# Nanobody substitutions at a site on a CIA30 family protein

A methionine set among arginines on a strand is the most distinctive residue of the site considered here, which also takes in neighbouring strands and proline-containing loops. The target is a CIA30 family protein from Longimonas, possibly a single domain of it, and the binder is a 121-residue nanobody. All structures and effects below are computed predictions, and none is measured in a laboratory.

Target sequence: MIMPLLSDASTLGPWTCVNDGVMGGQSTSRVMRRPDDGVLQFAGAVSLANNGGFASTKARCSVDLSGQTGIMLRLQGPPCRYRLTLRTEPGGRISYRVPFWATPQPATHYLPFAQLRPMRRGQPRPDAPPFAAASICEIGFLIGDKQAGDFVLHVHRIQAYAAL

Starting nanobody: QVQLVETGGGLVQPGGSLRLSCAASGFTFSKAGMGWARQVPGKGLEWVSYIFSSGSQPYQDSVKGRFTISRDNAKSTVYLQMNSLKPEDTAVYYCATYYRDSSTGPITLSWGQGTQVTVSS

Structure prediction before any mutation:
């Protein structure tokens, strides 16, 4: 069962990019919402220079997804591994992440909350609190995993879903 | 005007080979990613392979080891060498690009018109 949650991003704040430049890296990205169809474009180039290697984008929110199984994404892009990122504490240090593989044709991805893994600065933190779907305050996308070069991700829909 | 023109399709016996070409114009080819997708009868559109401007070359699992994507930036052309062809490879093959018109503009996906590949005895 799929329940619409974020059909036009009215519940999400503005999207911003955070890249490895905060650590001296040289990766770039930009994010925009296309005015005609609301598709979110996250695009840029990953550079491994200066011990960098990531680009990310995120939006603030305040959503309670208690009772849901996970996030459904409809998206497309050149084949790259991305991570969905969620946070539950404003300004907190822990992000909860799950990988997915984009494809050039549009495809639907079901990403269960149970597959989220807590991370800080790209390092696993298995001692972090369990993911709490009641208090989601940030949603985002990250590309890293030593995938140097150009990338683009077109996100058509972001929704919550519940398994039957 | 972005243009992508595929050539090299045709009829081939199982186990045979074909080489597809896609001539591109209207954008800075060397900075764009190029790829191939196919419209398989009854299965919809699926990606085959992609080549990034950096040279990375991912493949769909069903074609790994049989298909090779390559590019020639001087000729603004991407290629798909298809070996050990199977009846399941029968499809219309489309060239695609993710390209940008300006350094600050949106990235756009464009498709070619397609070329038929038929693998049959």
């Amino acid at each position: 069962m799929i329940m619409p949650l974020l059909s036009d991003a009215s519940t999400l704040g503005p999207w911003t990019c955070v890249n490895d430049g905060v650590m001296g890296g040289q990766s770039t990205s930009r994010v925009m919402r296309r005015p005609d169809d609301g598709v979110l474009q996250f695009a840029g180039a990953v550079s491994l220079a200066n011990n960098g290697g990531f680009a990310s984008t995120k939006a603030r929110c305040s959503v309670d997804l208690s009772g849901q199984t996970g996030i459904m994404l409809r998206l497309q892009g050149p084949p790259c591994r991305y991570r969905l990122t969620l946070r539950t504490e404003p300004g907190g240090r822990i992000s909860y992440r799950v990988p997915f593989w984009a494809t050039p044709q549009p495809a639907t991805h079901y990403l269960p909350f149970a597959q989220l893994r807590p991370m800080r600065r790209g390092q696993p933190r298995p001692d972090a609190p369990p993911f709490a779907a009641a208090s989601i305050c940030e949603i985002g996308f990250l590309i890293g995993d030593k995938q140097a070069g150009d990338f683009v991700l077109h996100v058509h829909r972001i929704q919550a879903y519940a398994a039957l | 005007q972005v243009q992508l023109v595929e050539t090299g399709g045709g009829l081939v016996q199982p186990g045979g080979s074909l080489r597809l070409s896609c001539a591109a114009s209207g954008f800075t080819f060397s900075k764009a990613g190029m790829g191939w997708a196919r419209q398989v009868p009854g299965k919809g559109l699926e990606w085959v392979s992609y080549i990034f401007s950096s040279g990375s070359q991912p493949y769909q699992d069903s074609v790994k080891g049989r298909f090779t994507i390559s590019r020639d930036n001087a000729k603004s052309t991407v290629y798909l060498q298809m070996n050990s062809l199977k009846p399941e490879d029968t499809a219309v093959y489309y060239c695609a690009t993710y390209y940008r018109d300006s350094s600050t503009g949106p990235i756009t996906l464009s498709w070619g018109q397609g070329t038929q590949v038929t693998v049959s005895s």

Residues are numbered sequentially along each chain, not by an antibody scheme. Every substitution is in the binder, and each design is made from and compared with the best design so far.

Design 1. Changing arginine 100 to glutamate in CDR3 is predicted to be highly advantageous. The starting nanobody has no reliable placement on the target, whereas this design docks with Glu100 in a salt bridge to target Arg30. The pairing may help settle the loop, although the benefit could also come from removing the arginine. Glu100 is carried forward.

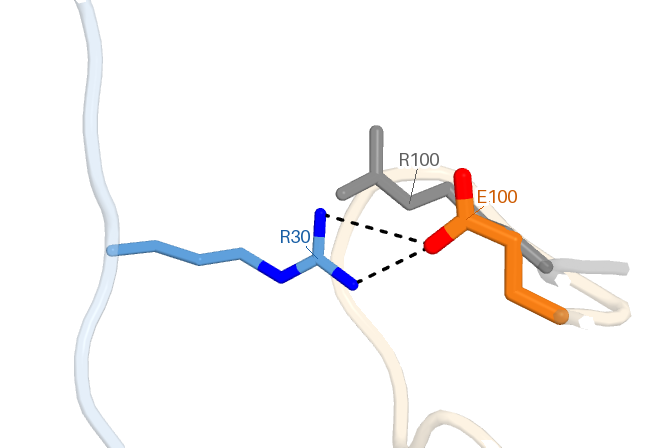
Arginine 100 to glutamate beside target Arg30, with the old side chain in gray, the new one in orange and the target in blue. Each close-up shows one of several predicted models, with close polar atoms joined by dashes; the description keeps to bonds found in a majority of the models.

Design 2. With tyrosine 98 to glutamate and threonine 104 to aspartate, both in CDR3, the nanobody is expected to be a much weaker binder. It no longer docks convincingly. Tyr98 lies against target Gly77, Pro78, Val152 and His154 and hydrogen-bonds to the Gly77 backbone, while Thr104 only grazes the target. Replacing a ring with a charge on this largely nonpolar patch is a plausible cause, but the two effects are not separated. Neither substitution is kept.

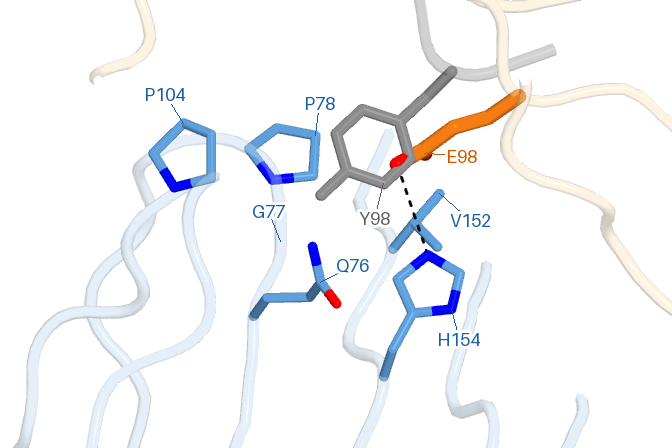
Tyrosine 98 to glutamate, with target Gln76, Gly77, Pro78, Pro104, Val152 and His154.

Design 3. Serine 102 to alanine in CDR3 is predicted to be tolerated, with essentially no change. The serine just brushes target Arg30, and the alanine makes no consistent contact. A backbone hydrogen bond from binder Ser103 to Arg30 also disappears, apparently at little cost. The best design so far retains Ser102.

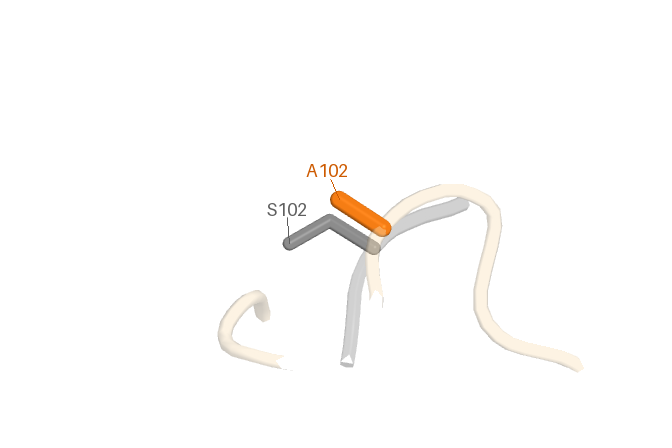
Serine 102 to alanine, with no target residue near enough to be drawn.

Design 4. Proline 58 to valine in CDR2, together with proline 106 to tryptophan in CDR3, is predicted to be advantageous. Val58 rests on target Pro79, as the proline does. Pro106 touches only target Met32, but Trp106 also reaches Arg34, Val39, Gln41 and His154. This broader coverage probably outweighs the loss of two backbone hydrogen bonds and of the contact between binder Tyr98 and His154, though Val58 may contribute too. Both substitutions are carried forward.

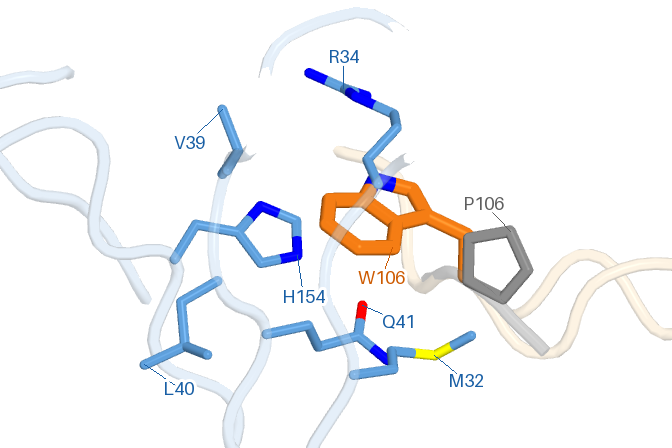
Proline 106 to tryptophan, with target Met32, Arg34, Val39, Gln41 and His154.

Design 5. Combining tyrosine 50 to glutamine in CDR2 with tryptophan 106 to tyrosine gives what is expected to be a far weaker binder. No dependable complex forms in the model. Glutamine removes a ring that sits on target Pro78 and Pro79, and aromatic rings generally pack well against prolines. The smaller, more polar ring at position 106 may also matter. Both changes are dropped.

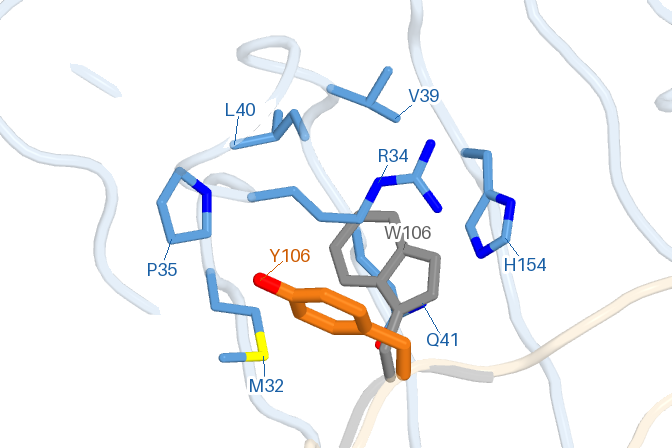
Tryptophan 106 to tyrosine, with target Met32, Arg34, Pro35, Val39, Gln41 and His154.

Design 6. Three CDR3 substitutions, threonine 104 to asparagine, glycine 105 to aspartate and leucine 109 to lysine, are predicted to be severely damaging. The binder's position becomes uncertain. Thr104 and Leu109 make only marginal contacts, whereas the Gly105 backbone hydrogen-bonds to target Arg30 and Gln41. A side chain there might disturb a conformation that glycine adopts easily, although any of the three could be responsible. None is kept.

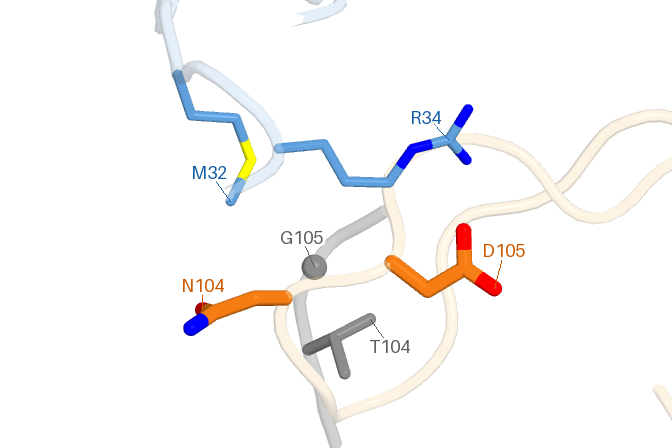
Glycine 105 to aspartate and threonine 104 to asparagine, laid onto the earlier design's pose beside target Met32 and Arg34.

Design 7. Tryptophan 106 to glycine with isoleucine 107 to threonine is expected to yield a much weaker binder. The model cannot place it with confidence. Glycine gives up all the ring packing around target Met32. Ile107 lies on target Gln41 and Val152 and forms backbone hydrogen bonds with Gln41 and His154, so a smaller, polar replacement may further loosen this stretch of CDR3. The pair is discarded.

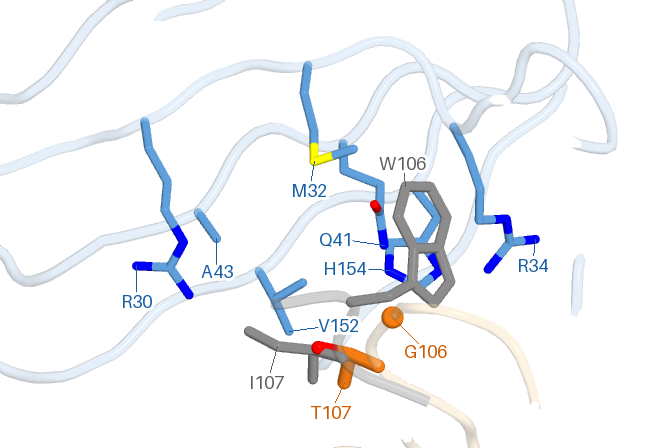
Isoleucine 107 to threonine and tryptophan 106 to glycine, with target Met32, Arg34, Gln41, Val152 and His154.

Design 8. On its own, tyrosine 98 to arginine is predicted to be highly damaging. The docked arrangement is lost. In the best design so far, Tyr98 covers target Gly77, Pro78, Pro104 and Val152 and hydrogen-bonds to Gln76 and the backbones of Gly77 and Pro104. A flexible, charged side chain probably fills this space poorly, and Tyr98 stays.

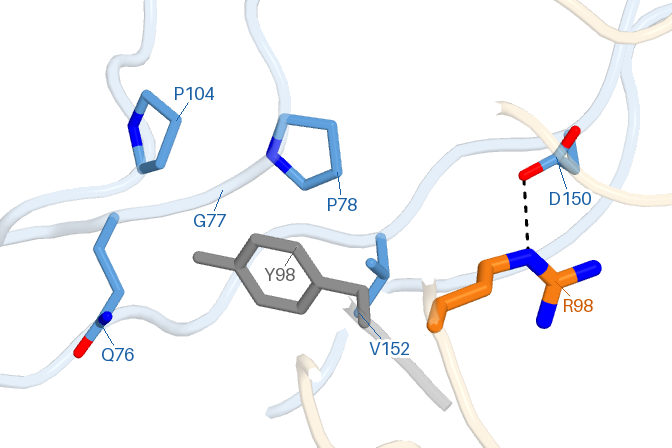
Tyrosine 98 to arginine, with target Gln76, Gly77, Pro78, Pro104, Asp150 and Val152.

Design 9. A weaker binder is expected from valine 58 to methionine, threonine 104 to valine and isoleucine 107 to aspartate. The nanobody shifts on the target. Met58 keeps target Pro79 and adds Cys80, but neither Val104 nor Asp107 holds a lasting contact. New contacts from binder Trp47 and Phe52 accompany losses elsewhere. Losing the packing and backbone bonds at position 107 is the likeliest cost, and the set is not retained.

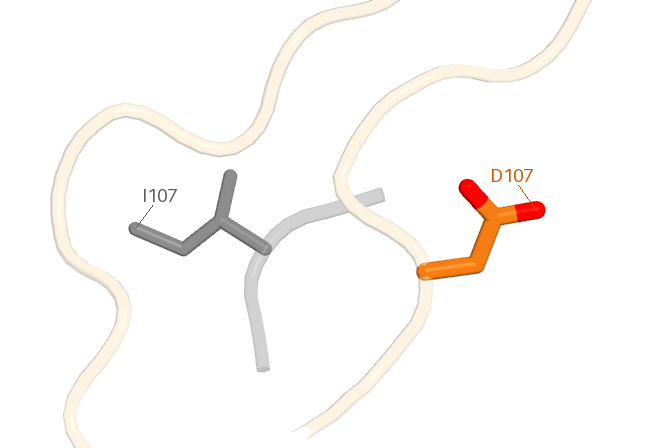
Isoleucine 107 to aspartate, with the old binder laid onto the new pose and no target residue near enough to be drawn.

Design 10. Tyrosine 98 to asparagine plus leucine 109 to aspartate is predicted to be damaging. Asn98 still meets target Pro78 and Val152 but lacks the tyrosine's other packing and its hydrogen bonds. Asp109 only skims target Gln76, and binder Gly105 and Ile107 each lose an interaction with target Gln41. Asparagine seems too small for its patch, though the aspartate may share the cost. Neither is kept.

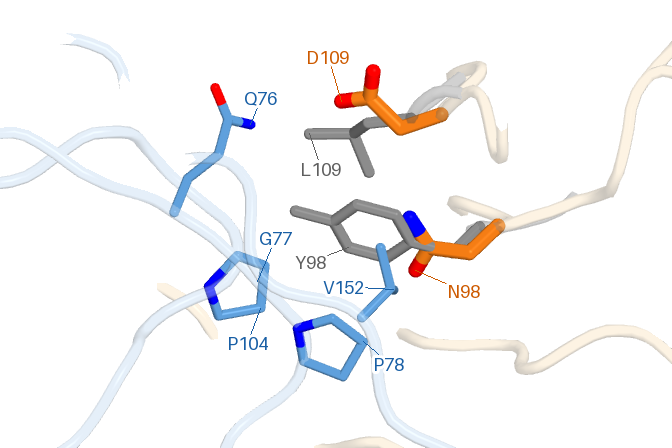
Tyrosine 98 to asparagine and leucine 109 to aspartate, with target Gln76, Gly77, Pro78, Pro104 and Val152.

Design 11. The design carrying tyrosine 50 to methionine and tyrosine 98 to histidine is expected to be a much weaker binder. Met50 preserves the contacts with target Pro78 and Pro79, while His98 keeps only Pro78 and Val152. Binder Phe52 also leaves target Cys80. The smaller, polar ring may cover too little, but the contacts do not fully explain so large a drop. Both tyrosines remain.

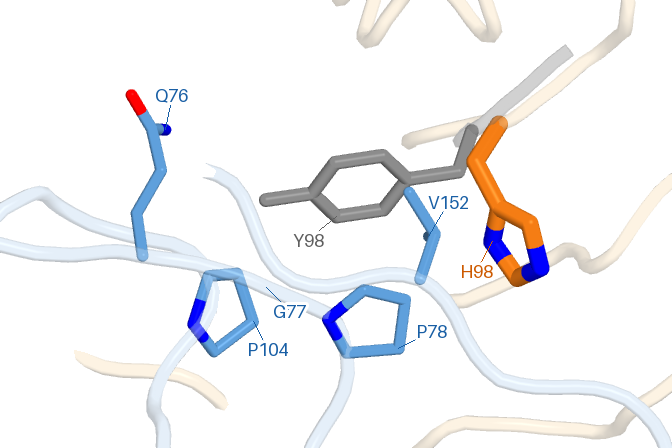
Tyrosine 98 to histidine, with target Gln76, Gly77, Pro78, Pro104 and Val152.

Design 12. Together, threonine 104 to leucine, tryptophan 106 to histidine and isoleucine 107 to threonine are predicted to be very damaging. Leu104 hardly reaches the target, and His106 packs only against target Met32 and Arg34. Thr107 keeps its backbone bonds but no longer packs against target Gln41, and binder Gly105 loses its bonds to Arg30 and Gln41. More polar side chains at 106 and 107 may seat the loop less well. All three are dropped.

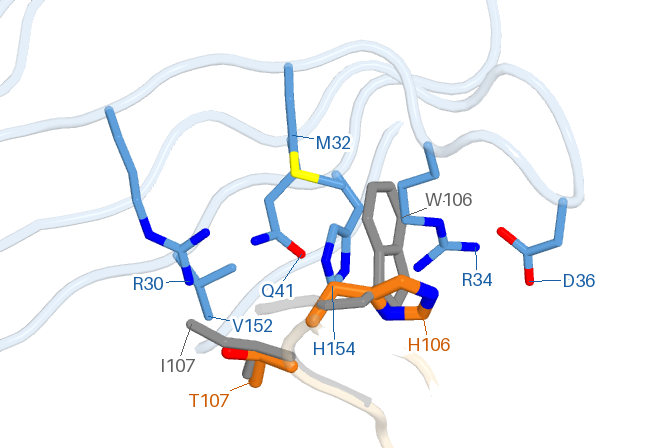
Tryptophan 106 to histidine and isoleucine 107 to threonine, with target Arg30, Met32, Arg34, Gln41, Val152 and His154.

Design 13. Leucine 109 to glutamate is predicted to be advantageous. The leucine makes only glancing contact with target Gln76 and Pro104, whereas the glutamate hydrogen-bonds to Gln76. Binder framework residues Leu45 and Trp111 gain contacts with target Gln105 and Pro104, respectively, although two interactions with target Gln41 lapse. A long polar side chain appears to suit this position, and Glu109 is carried forward.

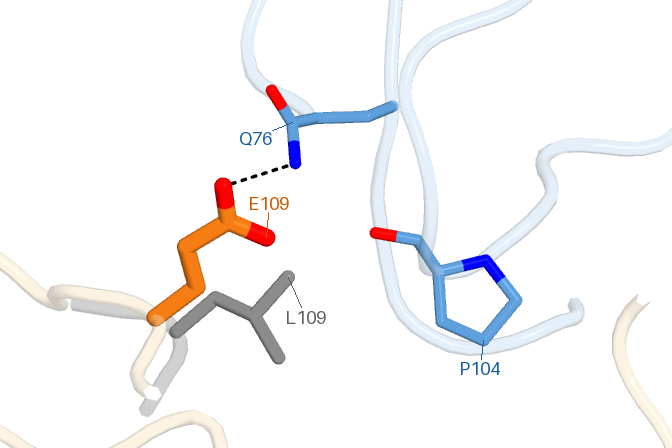
Leucine 109 to glutamate, with target Gln76 and Pro104.

Design 14. With tyrosine 50 to methionine, valine 58 to glutamate and isoleucine 107 to methionine, a far weaker binder is expected. No credible placement remains. The changes remove a ring from target Pro78 and Pro79, put a charge where valine meets Pro79, and replace the branched side chain on target Val152 with a flexible one. Each could hurt, and none is retained.

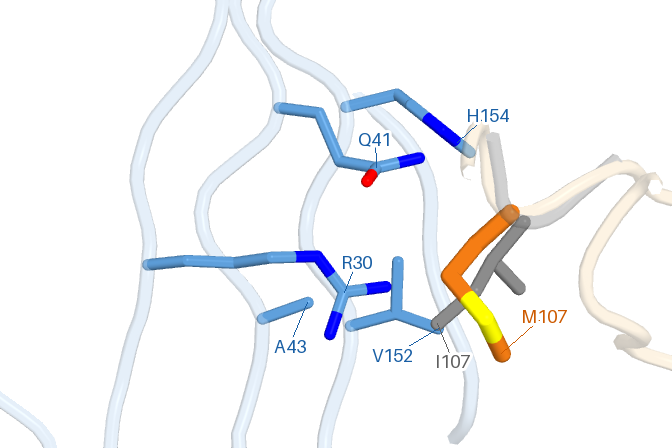
Isoleucine 107 to methionine, with target Arg30, Gln41, Ala43, Val152 and His154.

Design 15. Phenylalanine 52 to tryptophan in CDR2 is predicted to be damaging. Phe52 lies against target Pro78 and Cys80. Tryptophan keeps Pro78, trades Cys80 for Pro79 and Asp150, and hydrogen-bonds to the Asp150 backbone. These added contacts do not explain the decline, which may reflect a poorer fit of the larger ring. Phe52 stays.

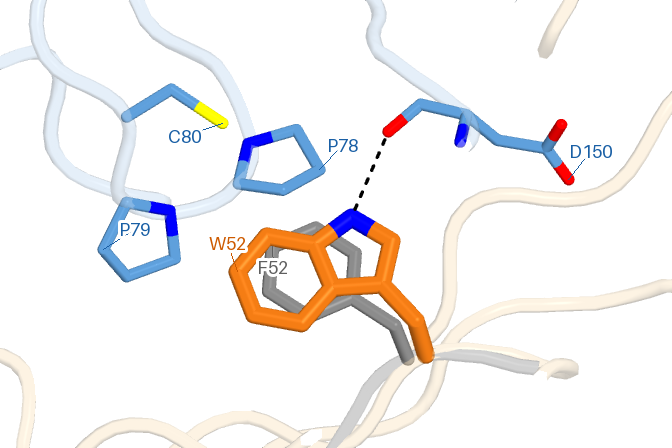
Phenylalanine 52 to tryptophan, with target Pro78, Pro79, Cys80 and Asp150.

Design 16. Tyrosine 98 to phenylalanine, glutamate 100 to lysine and tryptophan 106 to phenylalanine together give what is expected to be a stronger binder. Phe98 forgoes the tyrosine's hydrogen bonds but extends its packing to target Gln76 and His154. Phe106 sits on target Met32, Arg34 and Pro35. Binder Glu109 exchanges its Gln76 hydrogen bond for a salt bridge with Arg34, to which binder Ile107 adds a backbone bond. Lys100 brings a like charge near target Arg30, but Glu100 is by now scarcely in contact, so the earlier salt bridge seems dispensable. No single substitution can be credited, and all three are carried forward.

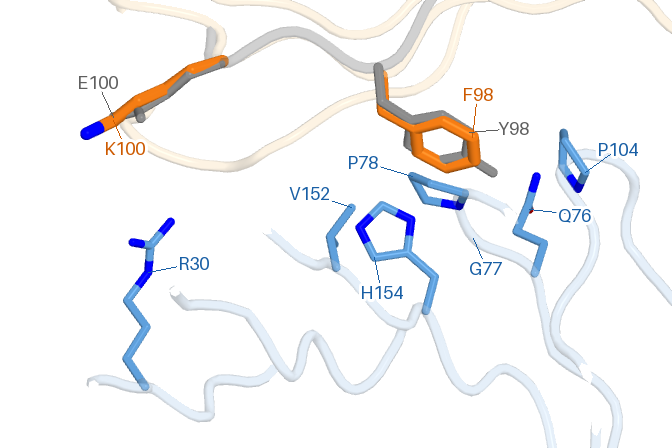
Tyrosine 98 to phenylalanine and glutamate 100 to lysine, with target Arg30, Gln76, Pro78, Pro104, Val152 and His154.

Design 17. Phenylalanine 98 to tyrosine, phenylalanine 106 to glycine and isoleucine 107 to serine are jointly predicted to be severely damaging. The nanobody again lacks a reliable placement. Tyr98 is compatible with earlier docked designs, so the more probable cause is stripping the side chains that cover target Met32, Arg34, Gln41 and Val152. The changes are discarded.

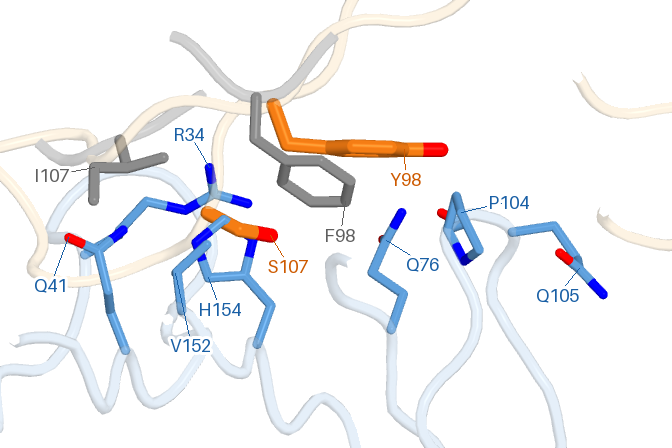
Phenylalanine 98 to tyrosine and isoleucine 107 to serine, laid onto the earlier design's pose with target Arg34, Gln41, Gln76, Pro104, Val152 and His154.

Design 16 is the best overall. It has a confidently modelled interface and is expected to be a far stronger binder than the starting nanobody, from which it differs by Val58, Phe98, Lys100, Phe106 and Glu109.

Final nanobody: QVQLVETGGGLVQPGGSLRLSCAASGFTFSKAGMGWARQVPGKGLEWVSYIFSSGSQVYQDSVKGRFTISRDNAKSTVYLQMNSLKPEDTAVYYCATFYKDSSTGFITESWGQGTQVTVSS

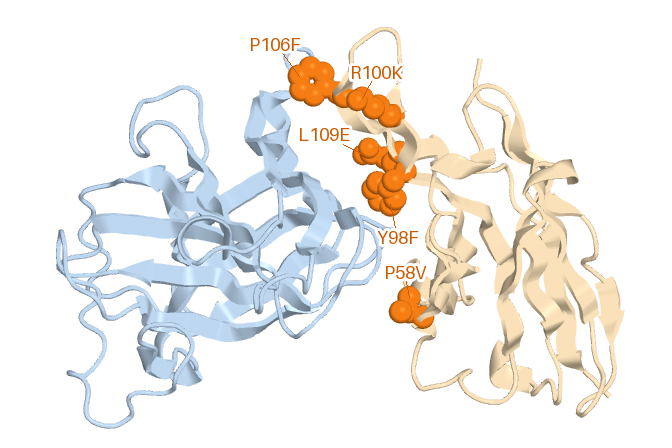
The whole final complex, with the target in pale blue, the binder in pale orange and the side chains that differ from the start as orange spheres.

The predictions favor a binder that covers this target's prolines and nonpolar strand residues with well-fitted hydrophobic side chains. In CDR3, that means phenylalanine or tyrosine at 98 against target Pro78, Pro104 and Val152, phenylalanine or tryptophan at 106 over Met32 and Arg34, and isoleucine at 107 on Val152. The backbones of binder Gly105 and Ile107 supply hydrogen bonds to the target's strands, and Glu109 pairs with target Arg34. Binder Tyr50, Phe52 and Val58 cover the target loop from Pro78 to Cys80, while framework Leu45, Trp47 and Trp111 meet the loop from Thr103 to Gln105. Alanine is tolerated at binder position 102, and position 100 need not stay acidic.

The predictions disfavor arginine at 98 and tryptophan at 52, each tested alone. On the weaker evidence of combined substitutions, they also disfavor other charged or small polar residues at 98, glycine or polar rings at 106, and replacing Tyr50, Gly105 or Ile107.